# Fitting a Nanobody to a Helix-Turn-Helix Protein

A helical surface that mixes hydrocarbon with charge poses a double problem: a binder must cover the nonpolar side chains while finding partners for the polar groups it takes out of water. The target here, a helix-turn-helix domain-containing protein from Desulfovibrionaceae, presented such a surface, with leucines and valines lying among serines, glutamates and arginines.

Target sequence: NMRAGTVKQCLFGSALVNIRESLQISQYQLAKRTGIAEEYLNKLENSKREPKARMIIRLGRGLGVSPGDLLNEMDRLMRLEEDE

Starting nanobody (VHH): EVQLVESGGGVVQPGGSLRLSCAASGFTISHRILYWYRQAAGIERELIARITRFGRTKYVDSVKGRFTISRDNSENTMYLQMNSLRAEDTGLYYCAAEGWSPGGSSSADYWGQGTLVTVSS

Modelled complex:
Amino acid sequence: NMRAGTVKQCLFGSALVNIRESLQISQYQLAKRTGIAEEYLNKLENSKREPKARMIIRLGRGLGVSPGDLLNEMDRLMRLEEDE
Amino acid sequence: EVQLVESGGGVVQPGGSLRLSCAASGFTISHRILYWYRQAAGIERELIARITRFGRTKYVDSVKGRFTISRDNSENTMYLQMNSLRAEDTGLYYCAAEGWSPGGSSSADYWGQGTLVTVSS
């Protein structure tokens, strides 16, 4: 019944914060652009929720970037954490 | 406006200790990979320590066991604790954070201006 501790947090939240902040877009502004509740964005960024693909597309459009940019940044962060 | 500001440099004797600070403004460090670099006169800037979002650290061999990188996300500040300092540790110490730019290339790293550490015998 013992299992190794797992990372429950997904790195999508970190990718979202990194991109949003580099573009100087607030959570409030992104919420307005996308129609996504600010509370839900906060949960995504704090790794409390994992987004489905349609949500990733909406976020990319709201940020003015490719949805692939979000996934590529997530992948980069994942590789850095796995490097140890 | 994005800024990284180092402090805590100074003159110290061999075997001594210093604690460097790097205060960030204009962005949140809690989600970012953070770095310390150093540069001795006439030499290229050298990466010496890295800390990931989840606190995983890496060091170059020359500082392992002597230097400790850490972060305080609530203060939006990173630190470098330097113990058992040697003459070869003399140099200008920079903090850096990775940024993001379109196309997946990290062309906009954020850098401080540096803080001077002198280890004089």
């Amino acid at each position: 019944n013992m299992r190794a501790g797992t990372v429950k947090q997904c790195l999508f939240g970190s990718a979202l914060v990194n991109i949003r902040e580099s573009l100087q877009i607030s959570q409030y502004q992104l919420a307005k652009r996308t129609g996504i509740a600010e509370e839900y964005l906060n949960k995504l960024e704090n790794s409390k929720r994992e987004p489905k693909a349609r949500m990733i597309i909406r976020l990319g459009r709201g940020l003015g970037v490719s949805p692939g940019d979000l996934l590529n940044e997530m992948d980069r962060l994942m590789r850095l954490e796995e490097d140890e | 406006e994005v800024q990284l500001v180092e402090s805590g440099g100074g003159v110290v004797q061999p075997g001594g200790s210093l604690r460097l600070s790097c205060a960030a403004s204009g962005f949140t460090i809690s989600h970012r990979i953070l770095y310390w670099y150093r540069q001795a006169a006439g030499i290229e800037r050298e990466l010496i320590a890295r800390i990931t979002r989840f606190g995983r650290t890496k060091y170059v061999d020359s500082v392992k066991g002597r230097f400790t990188i850490s972060r305080d996300n609530s203060e939006n500040t990173m630190y470098l604790q330097m113990n058992s300092l040697r003459a070869e540790d003399t140099g200008l110490y920079y903090c850096a954070a990775e940024g993001w730019s379109p196309g997946g290339s990290s062309s906009a790293d954020y850098w401080g201006q540096g803080t001077l550490v002198t280890v004089s015998s």

The structures and outcomes described here are computed predictions, plausible but unverified by measurement. Residues are numbered sequentially along each chain, without an antibody numbering scheme. Every replacement was made in the binder, within its binding loops (CDR1, CDR2 and CDR3), and each variant was compared with the incumbent, the best design up to that point.

## 1. H31→T

In CDR1, H31 hydrogen-bonded to target S14, lay against S14 and V17, and made a backbone hydrogen bond to N18. With H31→T in place, the binder was predicted to match the incumbent, so histidine stayed. Threonine kept the packing and the backbone bond but traded the hydrogen bond to target S14 for one to N18, which binder R32 now also touched. A compact polar residue could apparently make an even exchange.

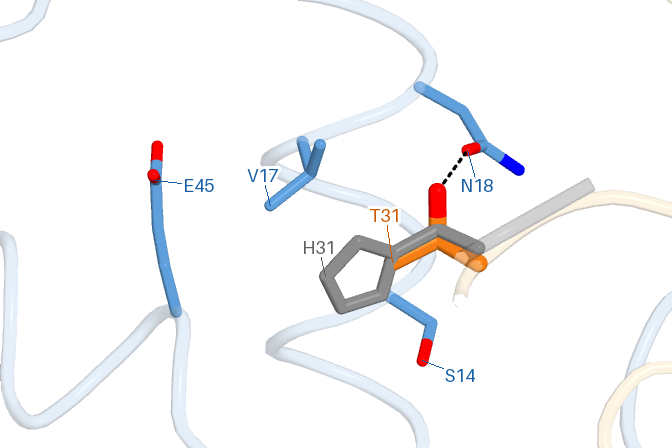
H31→T is shown with the old side chain in gray, the new one in orange, and target S14, V17, N18 and E45 in blue. These views use one predicted model apiece and draw its polar contacts as dashes; some don't hold up in repeat predictions, and the text doesn't count them.

## 2. S30→D

S30, in CDR1, had no steady contact with the target. When introduced into this binder, S30→D improved predicted binding and was carried forward. Aspartate made no lasting contact either, although binder T52 gained packing against target L80. The effect may have been indirect, since the contacts offered no clear explanation.

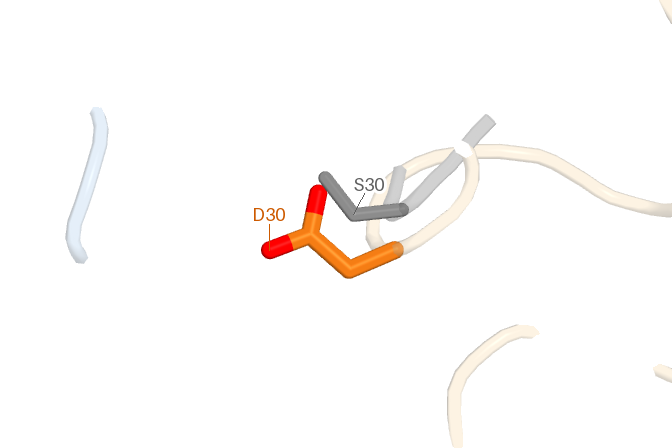
S30→D is shown with no target residue close enough to draw.

## 3. F54→N

In CDR2, F54 rested against target Q9, L11 and E81, with a backbone hydrogen bond to E81. In silico, F54→N lowered the expected affinity, and the incumbent stood. The variant could not be placed confidently on the target. A small polar amide was probably a poor substitute for a ring that covered nonpolar surface.

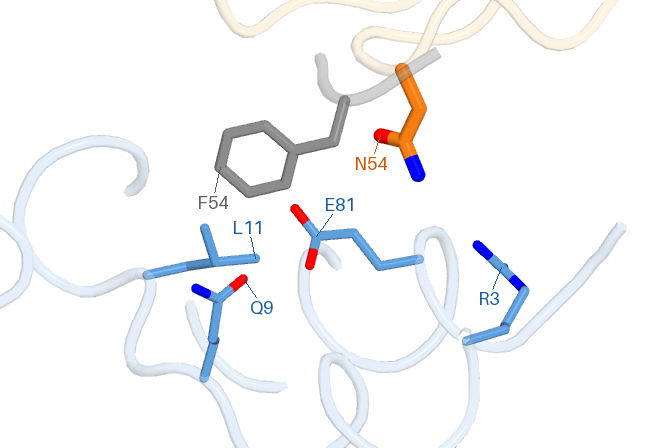
F54→N is shown beside target R3, Q9, L11 and E81.

## 4. W100→H

W100, in CDR3, spread across target I19, S22, L23, V65, D69 and E73 and made a backbone hydrogen bond to S22. With W100→H, the binder ranked far below the incumbent in predicted binding and was set aside. No reliable bound arrangement emerged. Histidine is smaller and more polar than tryptophan, and presumably could not fill the same partly hydrophobic space.

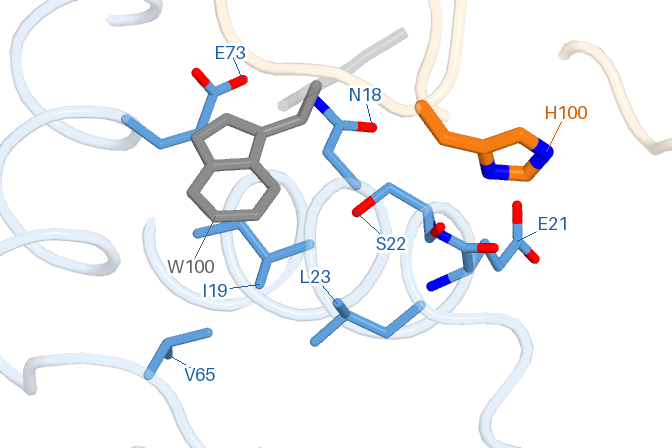
W100→H is shown among target residues including I19, S22, L23, V65 and E73.

## 5. W100→Y

This variant put tyrosine in place of the same tryptophan, which spanned the target from I19 and L23 to V65 and E73. Modelled binding dropped sharply, and tryptophan stayed. The binder's placement was again uncertain. Aromatic character alone seemed insufficient, perhaps because a single ring tipped with a hydroxyl cannot reproduce the broad face of an indole.

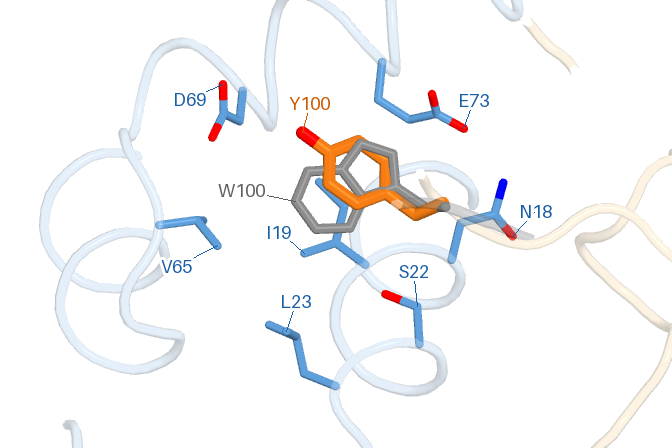
W100→Y is shown with target residues including I19, L23, V65, D69 and E73.

## 6. H31→Y

In the incumbent, H31 hydrogen-bonded to target S14 and touched S14 and V17. With H31→Y in place, the binder was predicted to underperform the incumbent by a wide margin, and the replacement was discarded. There was no dependable complex to inspect. Since the smaller threonine had been tolerated, crowding against the target helix was a reasonable inference.

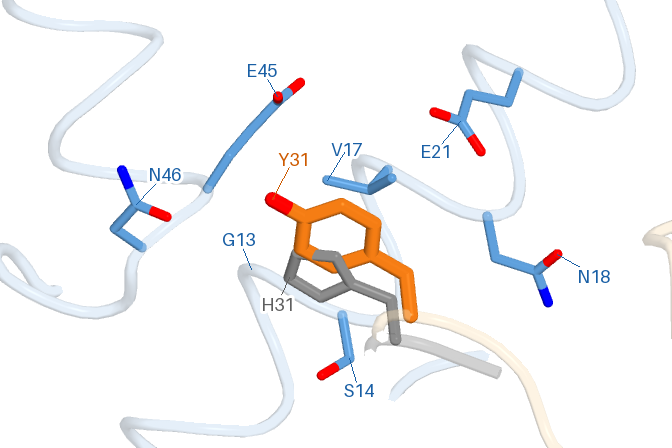
H31→Y is shown near target residues including S14, V17, N18 and E45.

## 7. R56→T

R56, in CDR2, hydrogen-bonded to the backbone of target E81 and D83 and leaned on E81. When introduced, R56→T had essentially no effect on predicted binding, so arginine remained. Threonine touched and hydrogen-bonded to target E81, and binder T52 gained packing there too. Despite the acidic surroundings, a positive charge seemed unnecessary at this position.

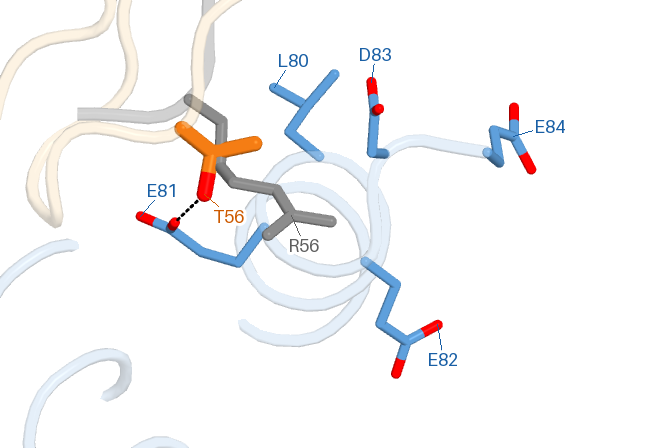
R56→T is shown alongside target L80 through E84.

## 8. F54→M

Methionine replaced the CDR2 phenylalanine that touched target Q9, L11 and E81. In silico, F54→M reduced the expected affinity and was not kept. Methionine preserved the packing and backbone hydrogen bond at target E81 but lost Q9 and L11. A flexible chain, even a hydrophobic one, apparently could not hold the surface that the flat ring had covered.

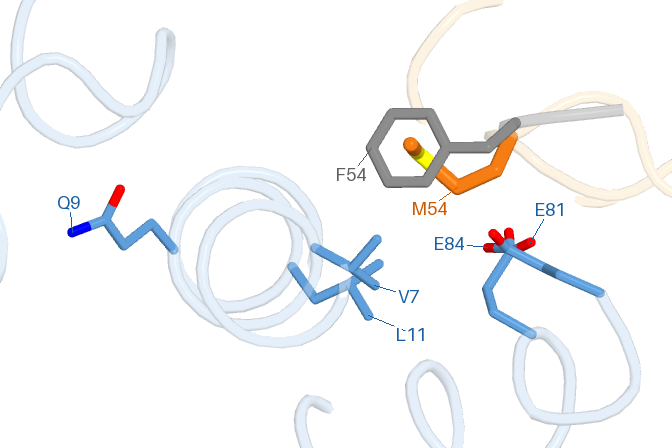
F54→M is shown with target V7, Q9, L11, E81 and E84.

## 9. T28→K

T28, in CDR1, had hydrogen-bonded to target E21 in the starting design but had no steady contact in the incumbent. With T28→K, the binder ranked above the incumbent in predicted binding and took its place. Lysine also lacked a steady partner, while binder W100 gained packing against target N18 and lost its backbone hydrogen bond to S22. Long-range attraction to the acidic target was possible, but the contacts did not explain the gain.

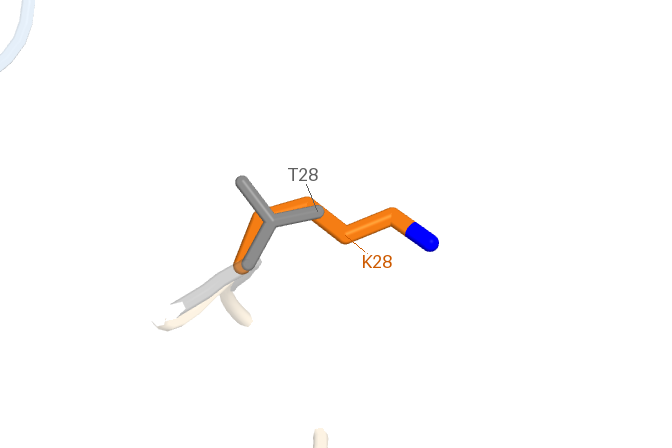
T28→K is shown with no target residue within drawing distance.

## 10. R32→S

R32, in CDR1, formed a salt bridge with target E21. When R32→S was tried, modelled binding fell steeply, and arginine was retained. The variant had no trustworthy bound orientation. Serine is short and uncharged, so loss of the ion pair was a likely contributor.

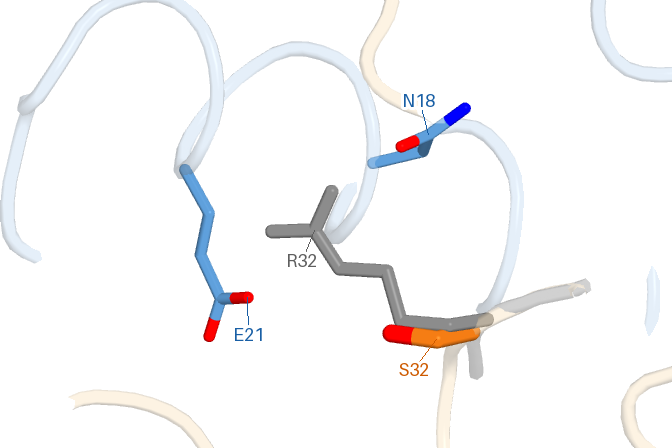
R32→S is shown next to target N18 and E21.

## 11. I29→F

I29, in CDR1, made no persistent contact with the target. With I29→F in place, the binder was predicted to outperform the incumbent, and the replacement joined T28→K + S30→D. Phenylalanine made no steady contact itself. Its neighbor K28, however, now lay against target V17 and made a backbone hydrogen bond to E21, while also approaching the like-charged target R20. The larger ring may have repositioned the loop from within.

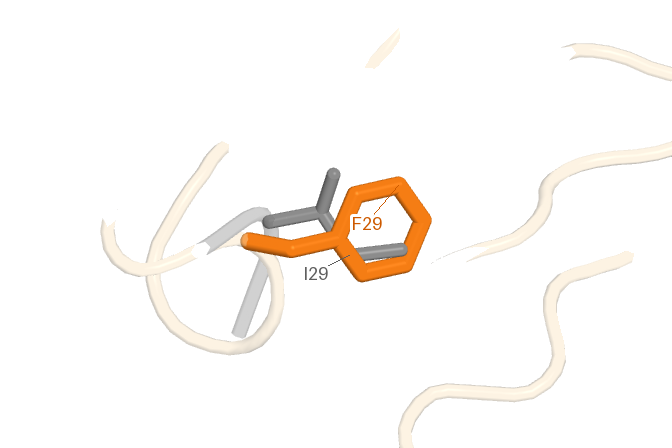
I29→F is shown without target residues, none being near enough to draw.

## 12. H31→K

Binder H31 still hydrogen-bonded to target S14 and rested on S14 and V17. When introduced, H31→K severely impaired predicted binding and was rejected. Lysine kept only the contact with target V17. Binder R56 gained a hydrogen bond to the backbone of target D83 and binder D109 gained one to target S22, while binder W100 lost its packing on S22. Taken with threonine and tyrosine, this suggested that the position suited a compact side chain able to hydrogen-bond at short range.

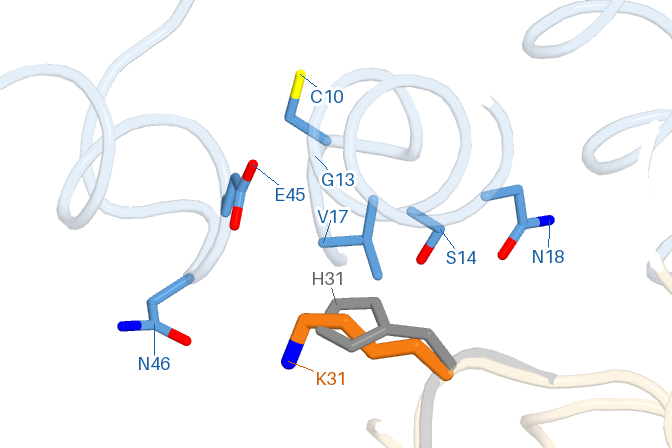
H31→K is shown among target residues including S14, V17, N18 and E45.

## 13. D109→Y

D109, in CDR3, only grazed target S22. In silico, D109→Y raised the expected affinity, and this variant became the incumbent. Tyrosine merely brushed target Q24, and binder T52 lost its packing against target E81. Removing a negative charge near an acidic target may have helped, but such faint contacts left the cause open.

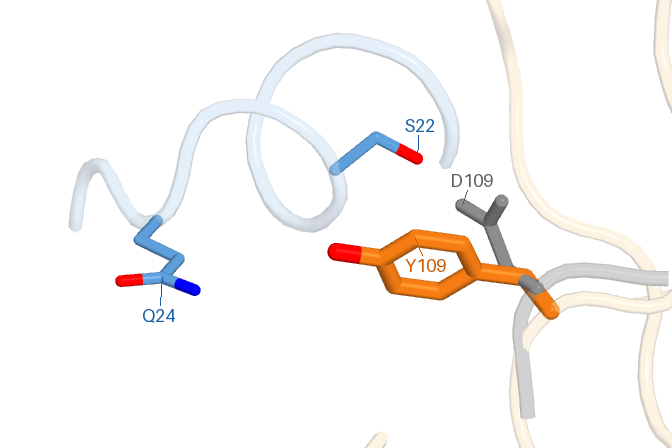
D109→Y is shown beside target S22 and Q24.

## 14. F54→Q

Binder F54 now lay against target V7, L11 and E81, keeping its backbone hydrogen bond to E81. With F54→Q, the binder ranked far below the incumbent in predicted binding, so phenylalanine stayed. Glutamine held on to target E81 but lost V7 and L11. New packing of binder T52 against target E81 and of binder S106 against target R76 apparently could not compensate for uncovering that hydrophobic patch.

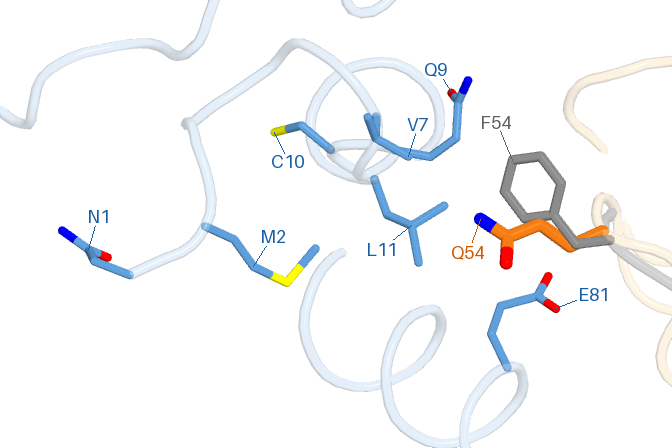
F54→Q is shown with target residues including V7, Q9, L11 and E81.

## 15. F54→L

Leucine was tried in place of the same ring, which bridged target V7, L11 and E81. Modelled binding dropped heavily, and the incumbent was unchanged. Leucine likewise kept only the interactions with target E81. Binder T52 gained packing there, while binder I33 lost contact with target L77. As with methionine, hydrophobicity seemed inadequate without the reach and shape of phenylalanine.

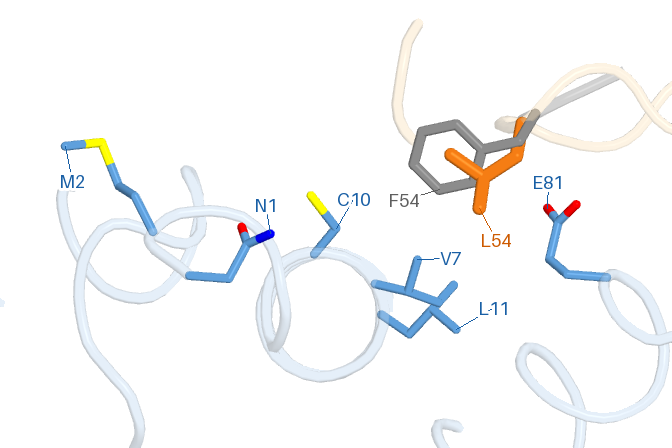
F54→L is shown near target residues including V7, C10, L11 and E81.

## 16. R32→A

Besides its salt bridge with target E21, binder R32 by now touched target N18. With R32→A in place, the binder was predicted to underperform the incumbent and was dropped. Alanine had no steady target contact, although binder K58 gained a salt bridge with target D83. As with serine, the likely cost was the loss of a long, charged side chain reaching target E21.

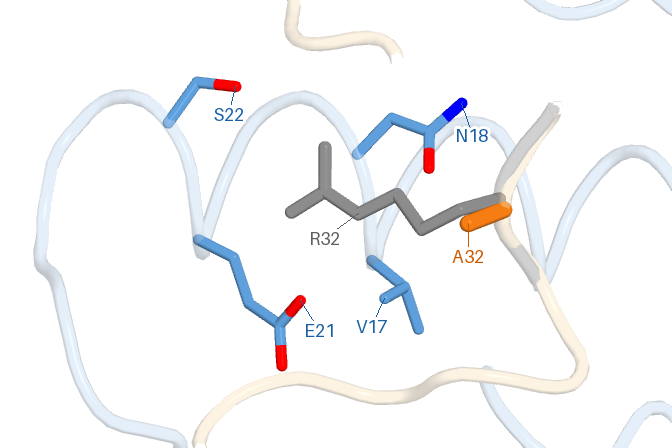
R32→A is shown with target V17, N18, E21 and S22.

## 17. I33→Q

I33, in CDR1, sat against target L77. When introduced, I33→Q impaired predicted binding, and isoleucine was kept. Glutamine touched target L80 instead. Its polar amide probably suited these leucines less well than a branched hydrocarbon did.

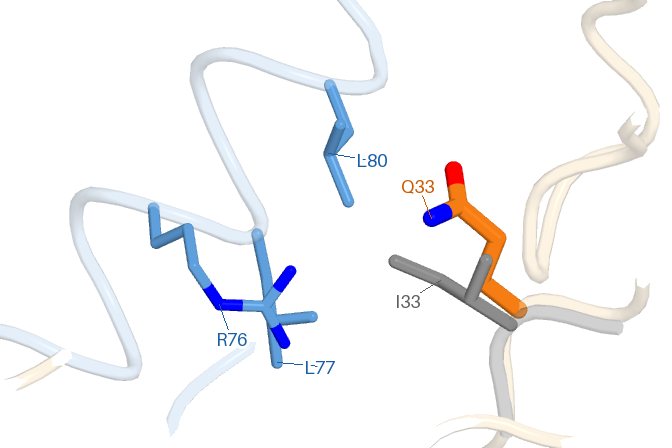
I33→Q is shown beside target R76, L77 and L80.

## 18. W100→L

Binder W100 contacted target N18, I19, L23, V65, D69 and E73 and again had its backbone hydrogen bond to S22. In silico, W100→L greatly lowered the expected affinity and was not adopted. Leucine retained only target N18, I19 and E73. A like-charge approach between binder E98 and target E73 disappeared, but any relief was apparently outweighed by the lost coverage and hydrogen bond.

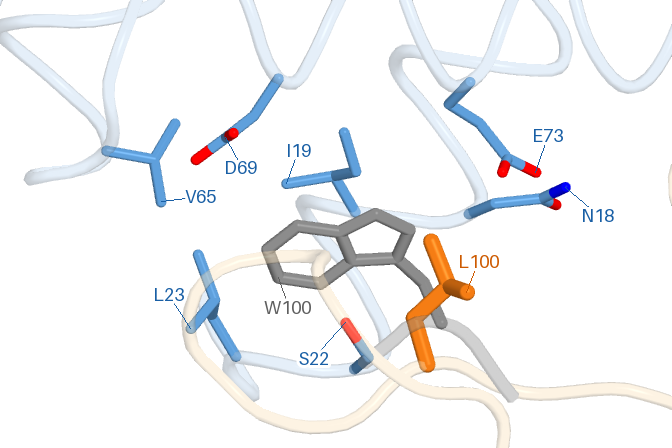
W100→L is shown among target N18, I19, S22, L23, V65, D69 and E73.

## What the target wanted

The best design carried T28→K + I29→F + S30→D + D109→Y. It ranked far above the start in predicted binding, and its modelled interface was moderately confident.

Final sequence: EVQLVESGGGVVQPGGSLRLSCAASGFKFDHRILYWYRQAAGIERELIARITRFGRTKYVDSVKGRFTISRDNSENTMYLQMNSLRAEDTGLYYCAAEGWSPGGSSSAYYWGQGTLVTVSS

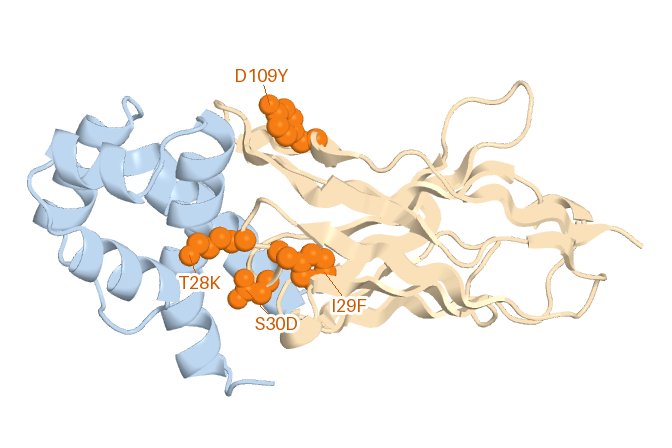
The final complex is shown with the target in pale blue, the binder in pale orange, and side chains that differ from the start as orange spheres.

The predictions favored aromatic anchors on the binder: tryptophan at 100, covering target I19, L23, V65 and their neighbors, and phenylalanine at 54, reaching target V7 and L11. They also favored arginine at 32 to pair with target E21, a compact hydrogen-bonding histidine or threonine at 31, and nonpolar isoleucine at 33. Binder position 56 accepted either arginine or threonine against target E81. Binder T52, R53, K58 and E98 also made contacts, but their preferences went untested.

The predicted gains all came from positions with little or no direct contact when they were changed, where lysine at 28, phenylalanine at 29, aspartate at 30 and tyrosine at 109 were preferred. The predictions thus favored preserving the anchors and adjusting the periphery, while avoiding smaller or more polar residues at 100, nonaromatic ones at 54, long or bulky ones at 31, short uncharged ones at 32 and a polar amide at 33.